Interviewer: How does a nanobody grip a mostly helical site made largely of nonpolar side chains, with a few charges among them? That is the problem posed by our target, a bacterial ArsR family transcriptional regulator.

The target sequence is: MNFATLLSEDRRLVILRLLAAAPEYTANAFVLRPGLEAVGHAVSADQLATELAWLSEQALVNLDAVAGVTVAHLTPRGADVASGRAAQPGVKRPEPGAHDIMSLGLGLIRGKMGA

The starting nanobody is: QLQLVESGGGLVQPGGSLRLSCEASGFTFRAIIWYWYRQAPGKQRELVAFITRGGSTGYADSVKGRFTISRDNAKNTVYLQMNSLRPEDTAIYYCVTLYAEGHLFGTYWGKGTPVTVSS

Predicted structure:
Amino acid sequence: MNFATLLSEDRRLVILRLLAAAPEYTANAFVLRPGLEAVGHAVSADQLATELAWLSEQALVNLDAVAGVTVAHLTPRGADVASGRAAQPGVKRPEPGAHDIMSLGLGLIRGKMGA
Amino acid sequence: QLQLVESGGGLVQPGGSLRLSCEASGFTFRAIIWYWYRQAPGKQRELVAFITRGGSTGYADSVKGRFTISRDNAKNTVYLQMNSLRPEDTAIYYCVTLYAEGHLFGTYWGKGTPVTVSS
Repeated sequence: MNFATLLSEDRRLVILRLLAAAPEYTANAFVLRPGLEAVGHAVSADQLATELAWLSEQALVNLDAVAGVTVAHLTPRGADVASGRAAQPGVKRPEPGAHDIMSLGLGLIRGKMGA
Repeated sequence: QLQLVESGGGLVQPGGSLRLSCEASGFTFRAIIWYWYRQAPGKQRELVAFITRGGSTGYADSVKGRFTISRDNAKNTVYLQMNSLRPEDTAIYYCVTLYAEGHLFGTYWGKGTPVTVSS
């Protein structure tokens, strides 16, 4: 497996994780690019569109267009892949402990307790 | 110790203006995206506006042209300028941030600030 393929598999996992953390499990391209940059994946708009199209083809996300901007919605299978409950060839597997959606949910619950 | 503090809400007449502020404190990481959401009584939460770390913005169609989101990176603060307010803008307004911490992403919601536009 070459370096470009490893990077693509990691970016796909990052996209799924961003969506799993995002409000309503939904994000547009303007949210996804800064999220990828925050963890070391600087991508062009075209590269992001390619990754989203692939993820949609695998039924891990659903894509819409709103005012000409692509919006991604996480599917239940996409959430399972993001957490490591399911495996998908072409997506990097999450590391043990880091993939636990319940651990992320505890952090999010603490942040919402004030509402 | 993580906090998002909204301020600037209150009562206003239709056609009036308010400026909401959201300041992050106690954070040991940097926010990636800031959102404003609102929830009217008996309704689902809806996205109002967002601003990214890089300055890209977006708005719900219902507020486009009336609301402006902005950010002061030095103060770690996000603003929502609300002009030409209507009774249907009445809601609790929440500041929301998507953030990275280590290898994880999370979303943190503020307590909300009520806005009432009386007709």

Designer: It has to match the shape closely enough to exclude water without stranding polar groups. Every structure and binding outcome here is computed, not measured. Numbering runs sequentially along each chain, rather than by an antibody scheme.

Interviewer: Each step mutates the baseline, the best binder so far. What does Ile33Ala, in CDR1, do to the interaction?

Designer: It is predicted to tighten it greatly, and becomes the baseline. Isoleucine touches target Val31 and Pro34, while alanine keeps only Val31. The binder shifts, bringing its Thr52 against target Phe30 and Val31, and its Leu98 against target Ala22. The smaller side chain probably lets its neighbours settle closer.

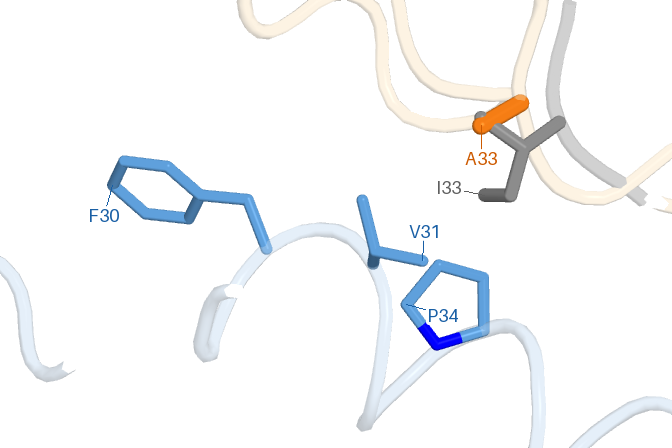
Ile33Ala beside target Phe30, Val31 and Pro34, with the old side chain gray, the new one orange and target residues blue. Throughout, dashed lines are the polar contacts of just the one model drawn; some don't hold up in repeat predictions, and the text doesn't count them.

Interviewer: Take Ser56Phe in CDR2 with Leu98Phe in CDR3. Stronger binder, weaker binder or no change?

Designer: Weaker, by prediction. Binder Phe56 keeps target Phe30 and adds Val69, and binder Phe98 adds target Leu18, Pro23 and Val31. But the binder moves, its Ile32 and Phe105 leaving target Gly35 and its Thr52 leaving target Val31. The added bulk may disturb the surrounding fit.

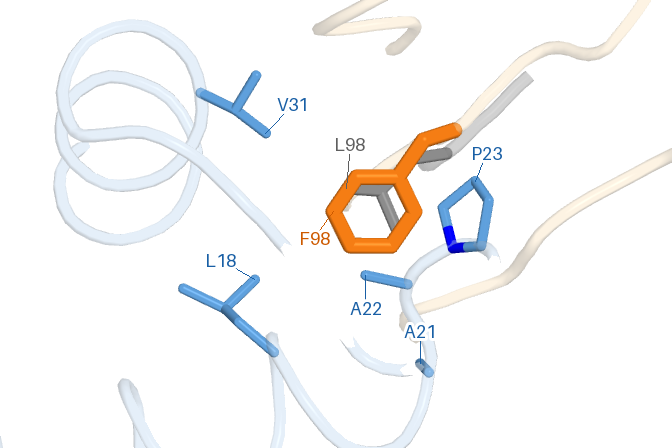
Leu98Phe with target Leu18, Ala21, Ala22, Pro23 and Val31.

Interviewer: Can I order Gly102Arg, in CDR3, without worrying about losing binding?

Designer: Yes, binding is expected to hold steady. Although the pose moves, either residue only grazes target Val39. Arginine offers no evident gain, so the baseline keeps glycine.

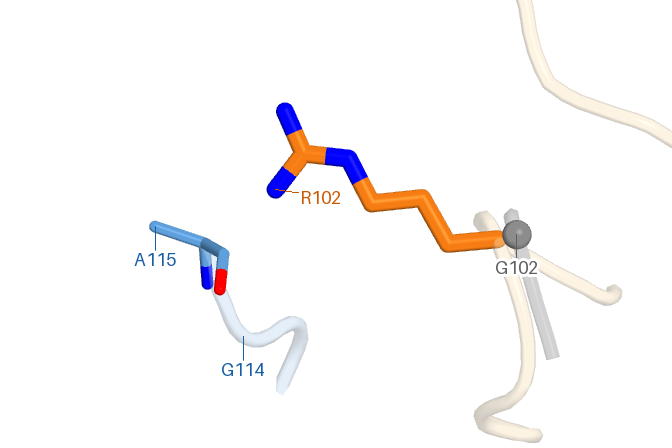
Gly102Arg with target Gly114 and Ala115.

Interviewer: I need a binder at least as good as the baseline. Does Ala33Met clear that bar?

Designer: No, it is predicted to fall far short. Methionine still meets target Val31, but the binder shifts and its Thr52 loses that same residue. As with isoleucine, a larger side chain here seems to hold the surfaces apart.

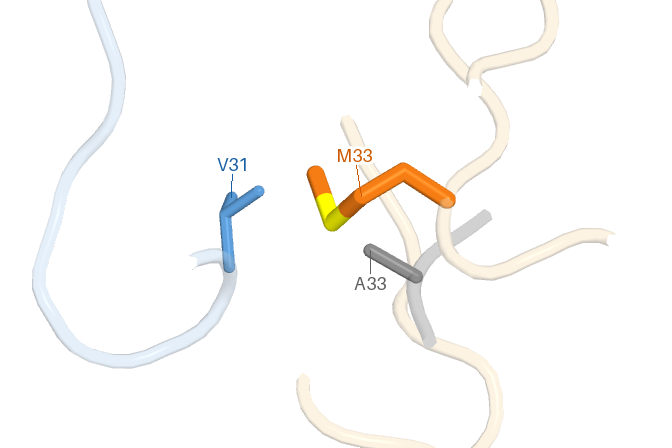
Ala33Met beside target Val31.

Interviewer: What does Arg30Lys, in CDR1, do to the interaction?

Designer: Nothing notable; the modelled interaction holds. With a shift in pose, lysine rests against target Ala38, which arginine only brushes. The positive charge is preserved, the closer contact brings no clear benefit, and arginine stays.

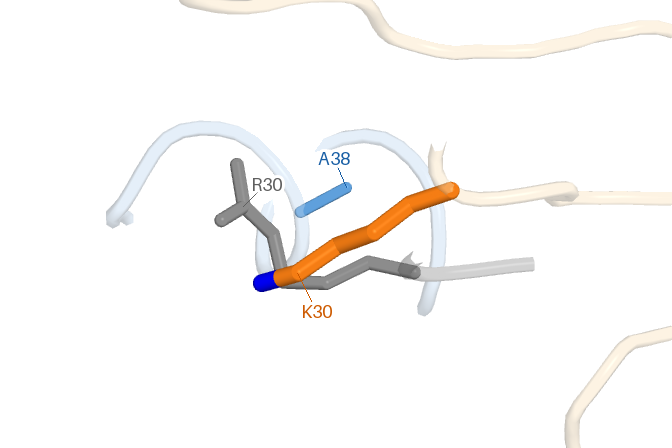
Arg30Lys beside target Ala38.

Interviewer: How would you classify Leu98Met with Phe105Val, both in CDR3?

Designer: As a much weaker binder in the prediction. Binder Phe105 spans target Val14, Arg17, Leu18, Gly35 and Val39, whereas valine reaches only Leu18 and Ala21. Binder Met98 trades target Ala21 for Leu18, and the pose changes. Losing the broad ring is a plausible cause, but the two mutations aren't separated.

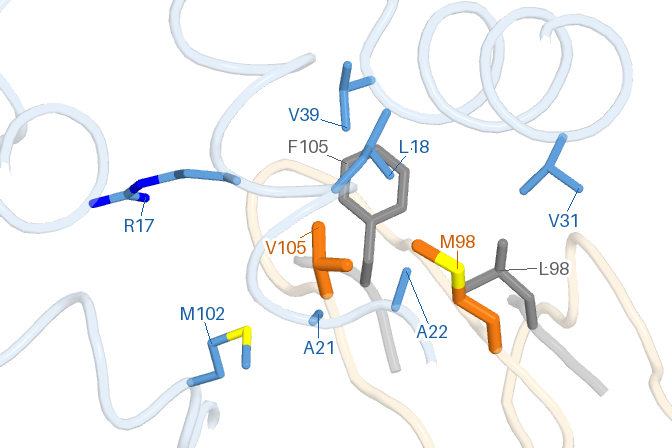
Leu98Met and Phe105Val amid target residues including Arg17, Leu18, Ala21, Ala22 and Val39.

Interviewer: Could I safely order Ile32Tyr in CDR1 with Gly102Val in CDR3?

Designer: No, predicted binding drops sharply. In the baseline, binder Ile32 nestles against target Val31, Pro34 and Gly35. The variant can't be placed reliably on the target, so I can't describe new contacts or blame either mutation alone.

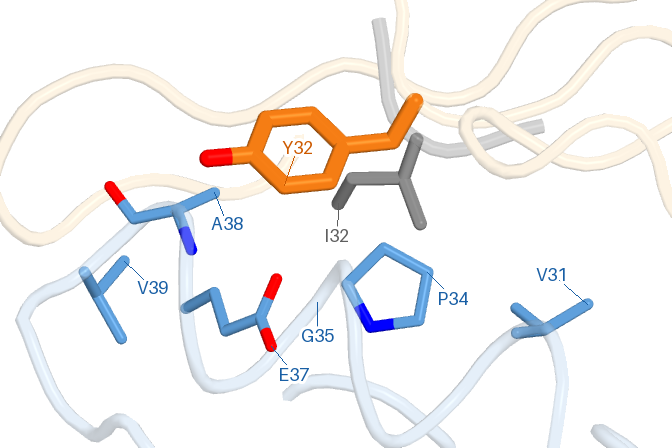
Ile32Tyr laid onto the baseline pose, near target Val31, Pro34, Gly35 and Ala38.

Interviewer: Does Ile32Ser alone at least match the baseline?

Designer: No, its computed binding falls far below, again without a dependable pose. Serine is small and polar, so it presumably can't replace isoleucine's nonpolar packing against that target helix.

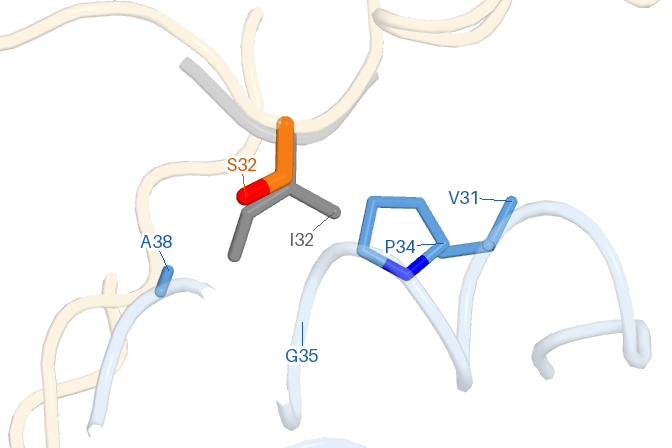
Ile32Ser superimposed on the baseline pose, with target Val31, Pro34, Gly35 and Ala38.

Interviewer: What happens to the interaction when Arg30Lys comes with Thr107Phe, in CDR3?

Designer: It loosens greatly in the model. Binder Thr107 hydrogen-bonds to the backbone of target Ala21 and touches Pro23. Phenylalanine contacts target Ala21, Ala22 and Val31, but has no hydroxyl for that bond. The binder shifts: its Ile32, Ala33 and Tyr35 lose target Gly35, Val31 and Pro23, respectively, and its Lys30 has no lasting contact. Since Arg30Lys alone changes little, Thr107Phe is the likelier cause.

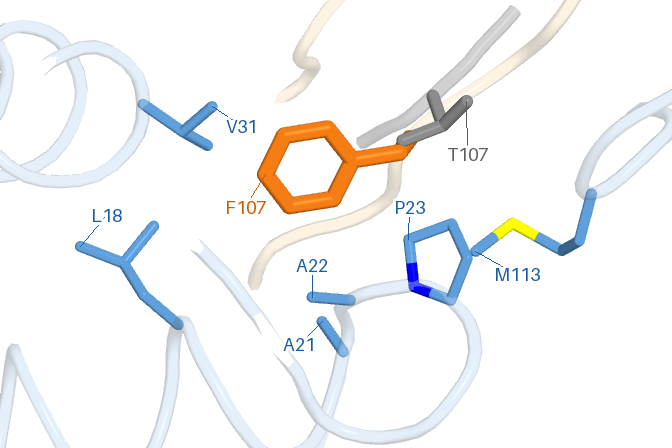
Thr107Phe among target residues including Ala21, Ala22, Pro23 and Val31.

Interviewer: Is Ile32Trp stronger, weaker or unchanged?

Designer: Far weaker, as predicted binding goes, with no trustworthy placement. Tryptophan is hydrophobic but probably too large for the spot by target Pro34 and Gly35. Together with serine, it suggests that both size and nonpolar character matter here.

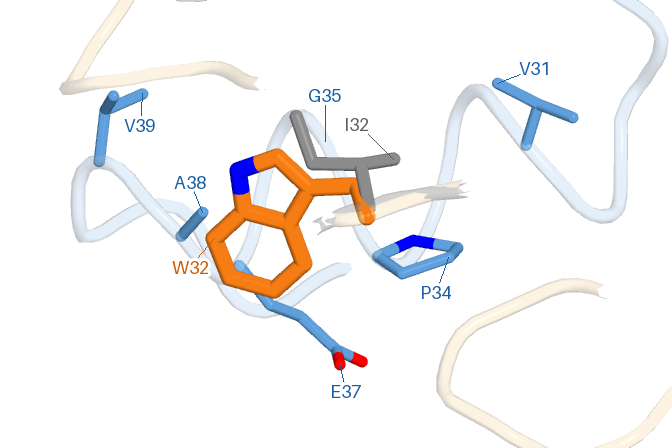
Ile32Trp overlaid on the baseline pose, near target Val31, Pro34, Gly35 and Ala38.

Interviewer: Can I order Gly54Asp with Ser56Asn, both in CDR2, and keep binding?

Designer: Yes, binding is predicted to improve, and both enter the baseline. Binder Asn56 lies against target Phe30, as serine does. Binder position 54 goes from no stable contact to placing a negative charge near target Glu37, which would ordinarily repel it. The contacts don't explain this gain.

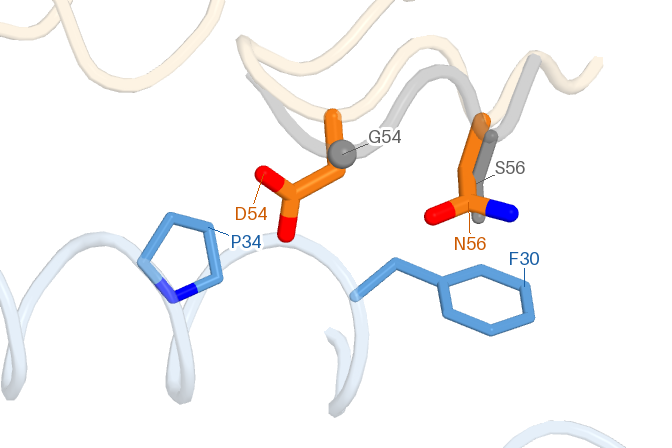
Gly54Asp and Ser56Asn with target Phe30 and Pro34.

Interviewer: Does Gly106Ser, in CDR3, measure up to that new baseline?

Designer: Yes, it roughly matches it in the prediction, though it isn't carried forward. Both residues merely skim target Ala21, so there seems to be room for a small side chain but little for it to do.

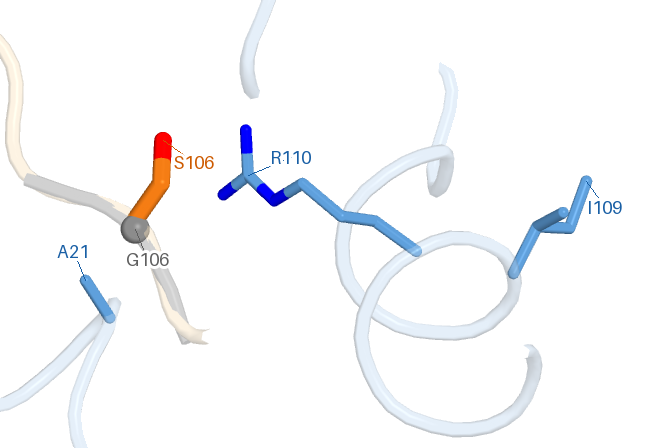
Gly106Ser with target Ala21, Ile109 and Arg110.

Interviewer: How do Tyr99Phe and Thr107Tyr, together in CDR3, affect the interaction?

Designer: They are predicted to loosen it severely. Binder position 99 has no persistent target contact either way. Binder Tyr107 covers target Ala21, Ala22 and Pro23, but the backbone hydrogen bond disappears, and extra packing by binder Leu104 doesn't compensate. The parallel with phenylalanine suggests that threonine's size and hydroxyl placement matter, although Tyr99Phe could contribute.

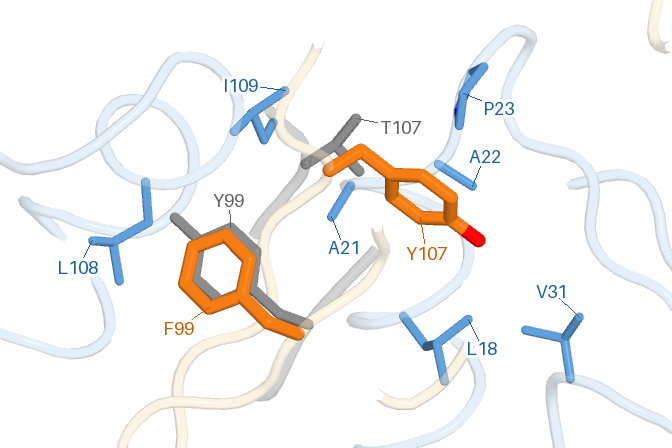
Tyr99Phe and Thr107Tyr with target residues including Ala21, Ala22 and Pro23.

Interviewer: Which bin takes Arg53Phe in CDR2 with Tyr108Gln in CDR3: stronger, weaker or no change?

Designer: No appreciable change in computed binding, so the baseline stands. Binder position 53 gives up a hydrogen bond to the backbone of target Pro34, and position 108 loses target Met113. Meanwhile, binder Arg30 gains packing against target Ala38, and binder Asp54 is no longer close to target Glu37. These effects may cancel.

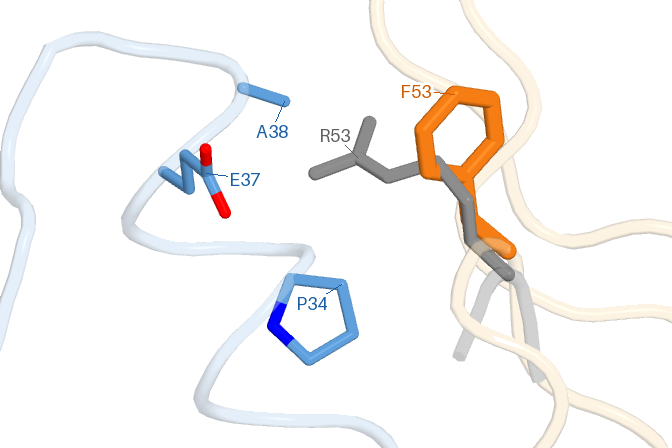
Arg53Phe beside target Pro34, Glu37 and Ala38.

Interviewer: Can I order Phe105Ile with Gly106Ser without sacrificing binding?

Designer: No, a large drop is expected. Isoleucine keeps target Leu18 and Val39 and adds Ala21, but loses Val14, Arg17 and Gly35. Gly106Ser still only brushes target Ala21 and is neutral alone, which points to Phe105Ile. A branched side chain apparently can't cover what the flat ring does.

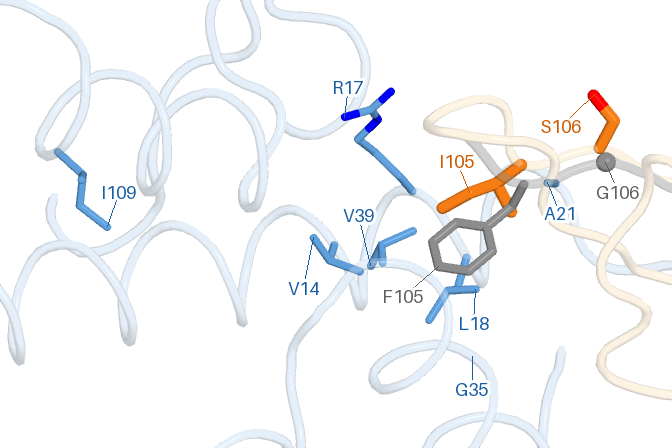
Phe105Ile and Gly106Ser with target residues including Val14, Arg17, Leu18, Gly35 and Val39.

Interviewer: Is Trp34Asp, in CDR1, at least as good as the baseline?

Designer: Yes, predicted binding is about equal, but the mutation isn't kept. Neither residue makes steady contact with the target, though binder Leu98 picks up target Leu18. This position usually faces a nanobody's core, so a charge could harm folding in ways a binding prediction misses.

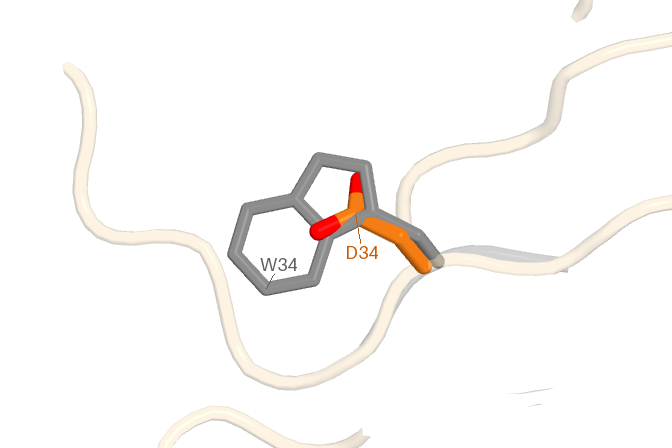
Trp34Asp, with no target residue near enough to be drawn.

Interviewer: Which design comes out best overall?

Designer: The one carrying Ile33Ala, Gly54Asp and Ser56Asn. It is predicted to bind far better than the starting nanobody, and its interface is modelled with confidence.

Its sequence is: QLQLVESGGGLVQPGGSLRLSCEASGFTFRAIAWYWYRQAPGKQRELVAFITRDGNTGYADSVKGRFTISRDNAKNTVYLQMNSLRPEDTAIYYCVTLYAEGHLFGTYWGKGTPVTVSS

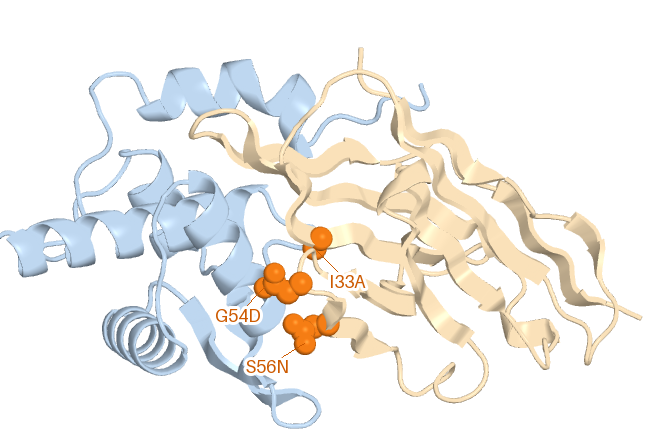
The whole final complex, with the target pale blue, the binder pale orange and the side chains from Ile33Ala, Gly54Asp and Ser56Asn as orange spheres.

Interviewer: So what does this target want from a binder?

Designer: The predictions favor nonpolar side chains sized to fit. In CDR1, that means isoleucine at 32 against target Val31, Pro34 and Gly35, next to a small alanine at 33. In CDR3, it means phenylalanine at 105 across the patch around target Leu18 and Val39, and threonine at 107 bonding to the backbone of target Ala21. Leucine at binder 98 also looks suitable, though its replacements come only in pairs.

Around these, binder Tyr35 and framework Tyr37 meet target Pro23, with Tyr37 also hydrogen-bonding to target Glu24, and binder Thr52 rests on target Phe30 and Val31. Binder Asp54 and Asn56 are favored together, for unclear reasons.

The predictions argue against bulk at binder 33, a small polar or large aromatic residue at 32, smaller branched residues at 105, and rings at 107. They favor preserving the close fit over adding contacts that disturb it.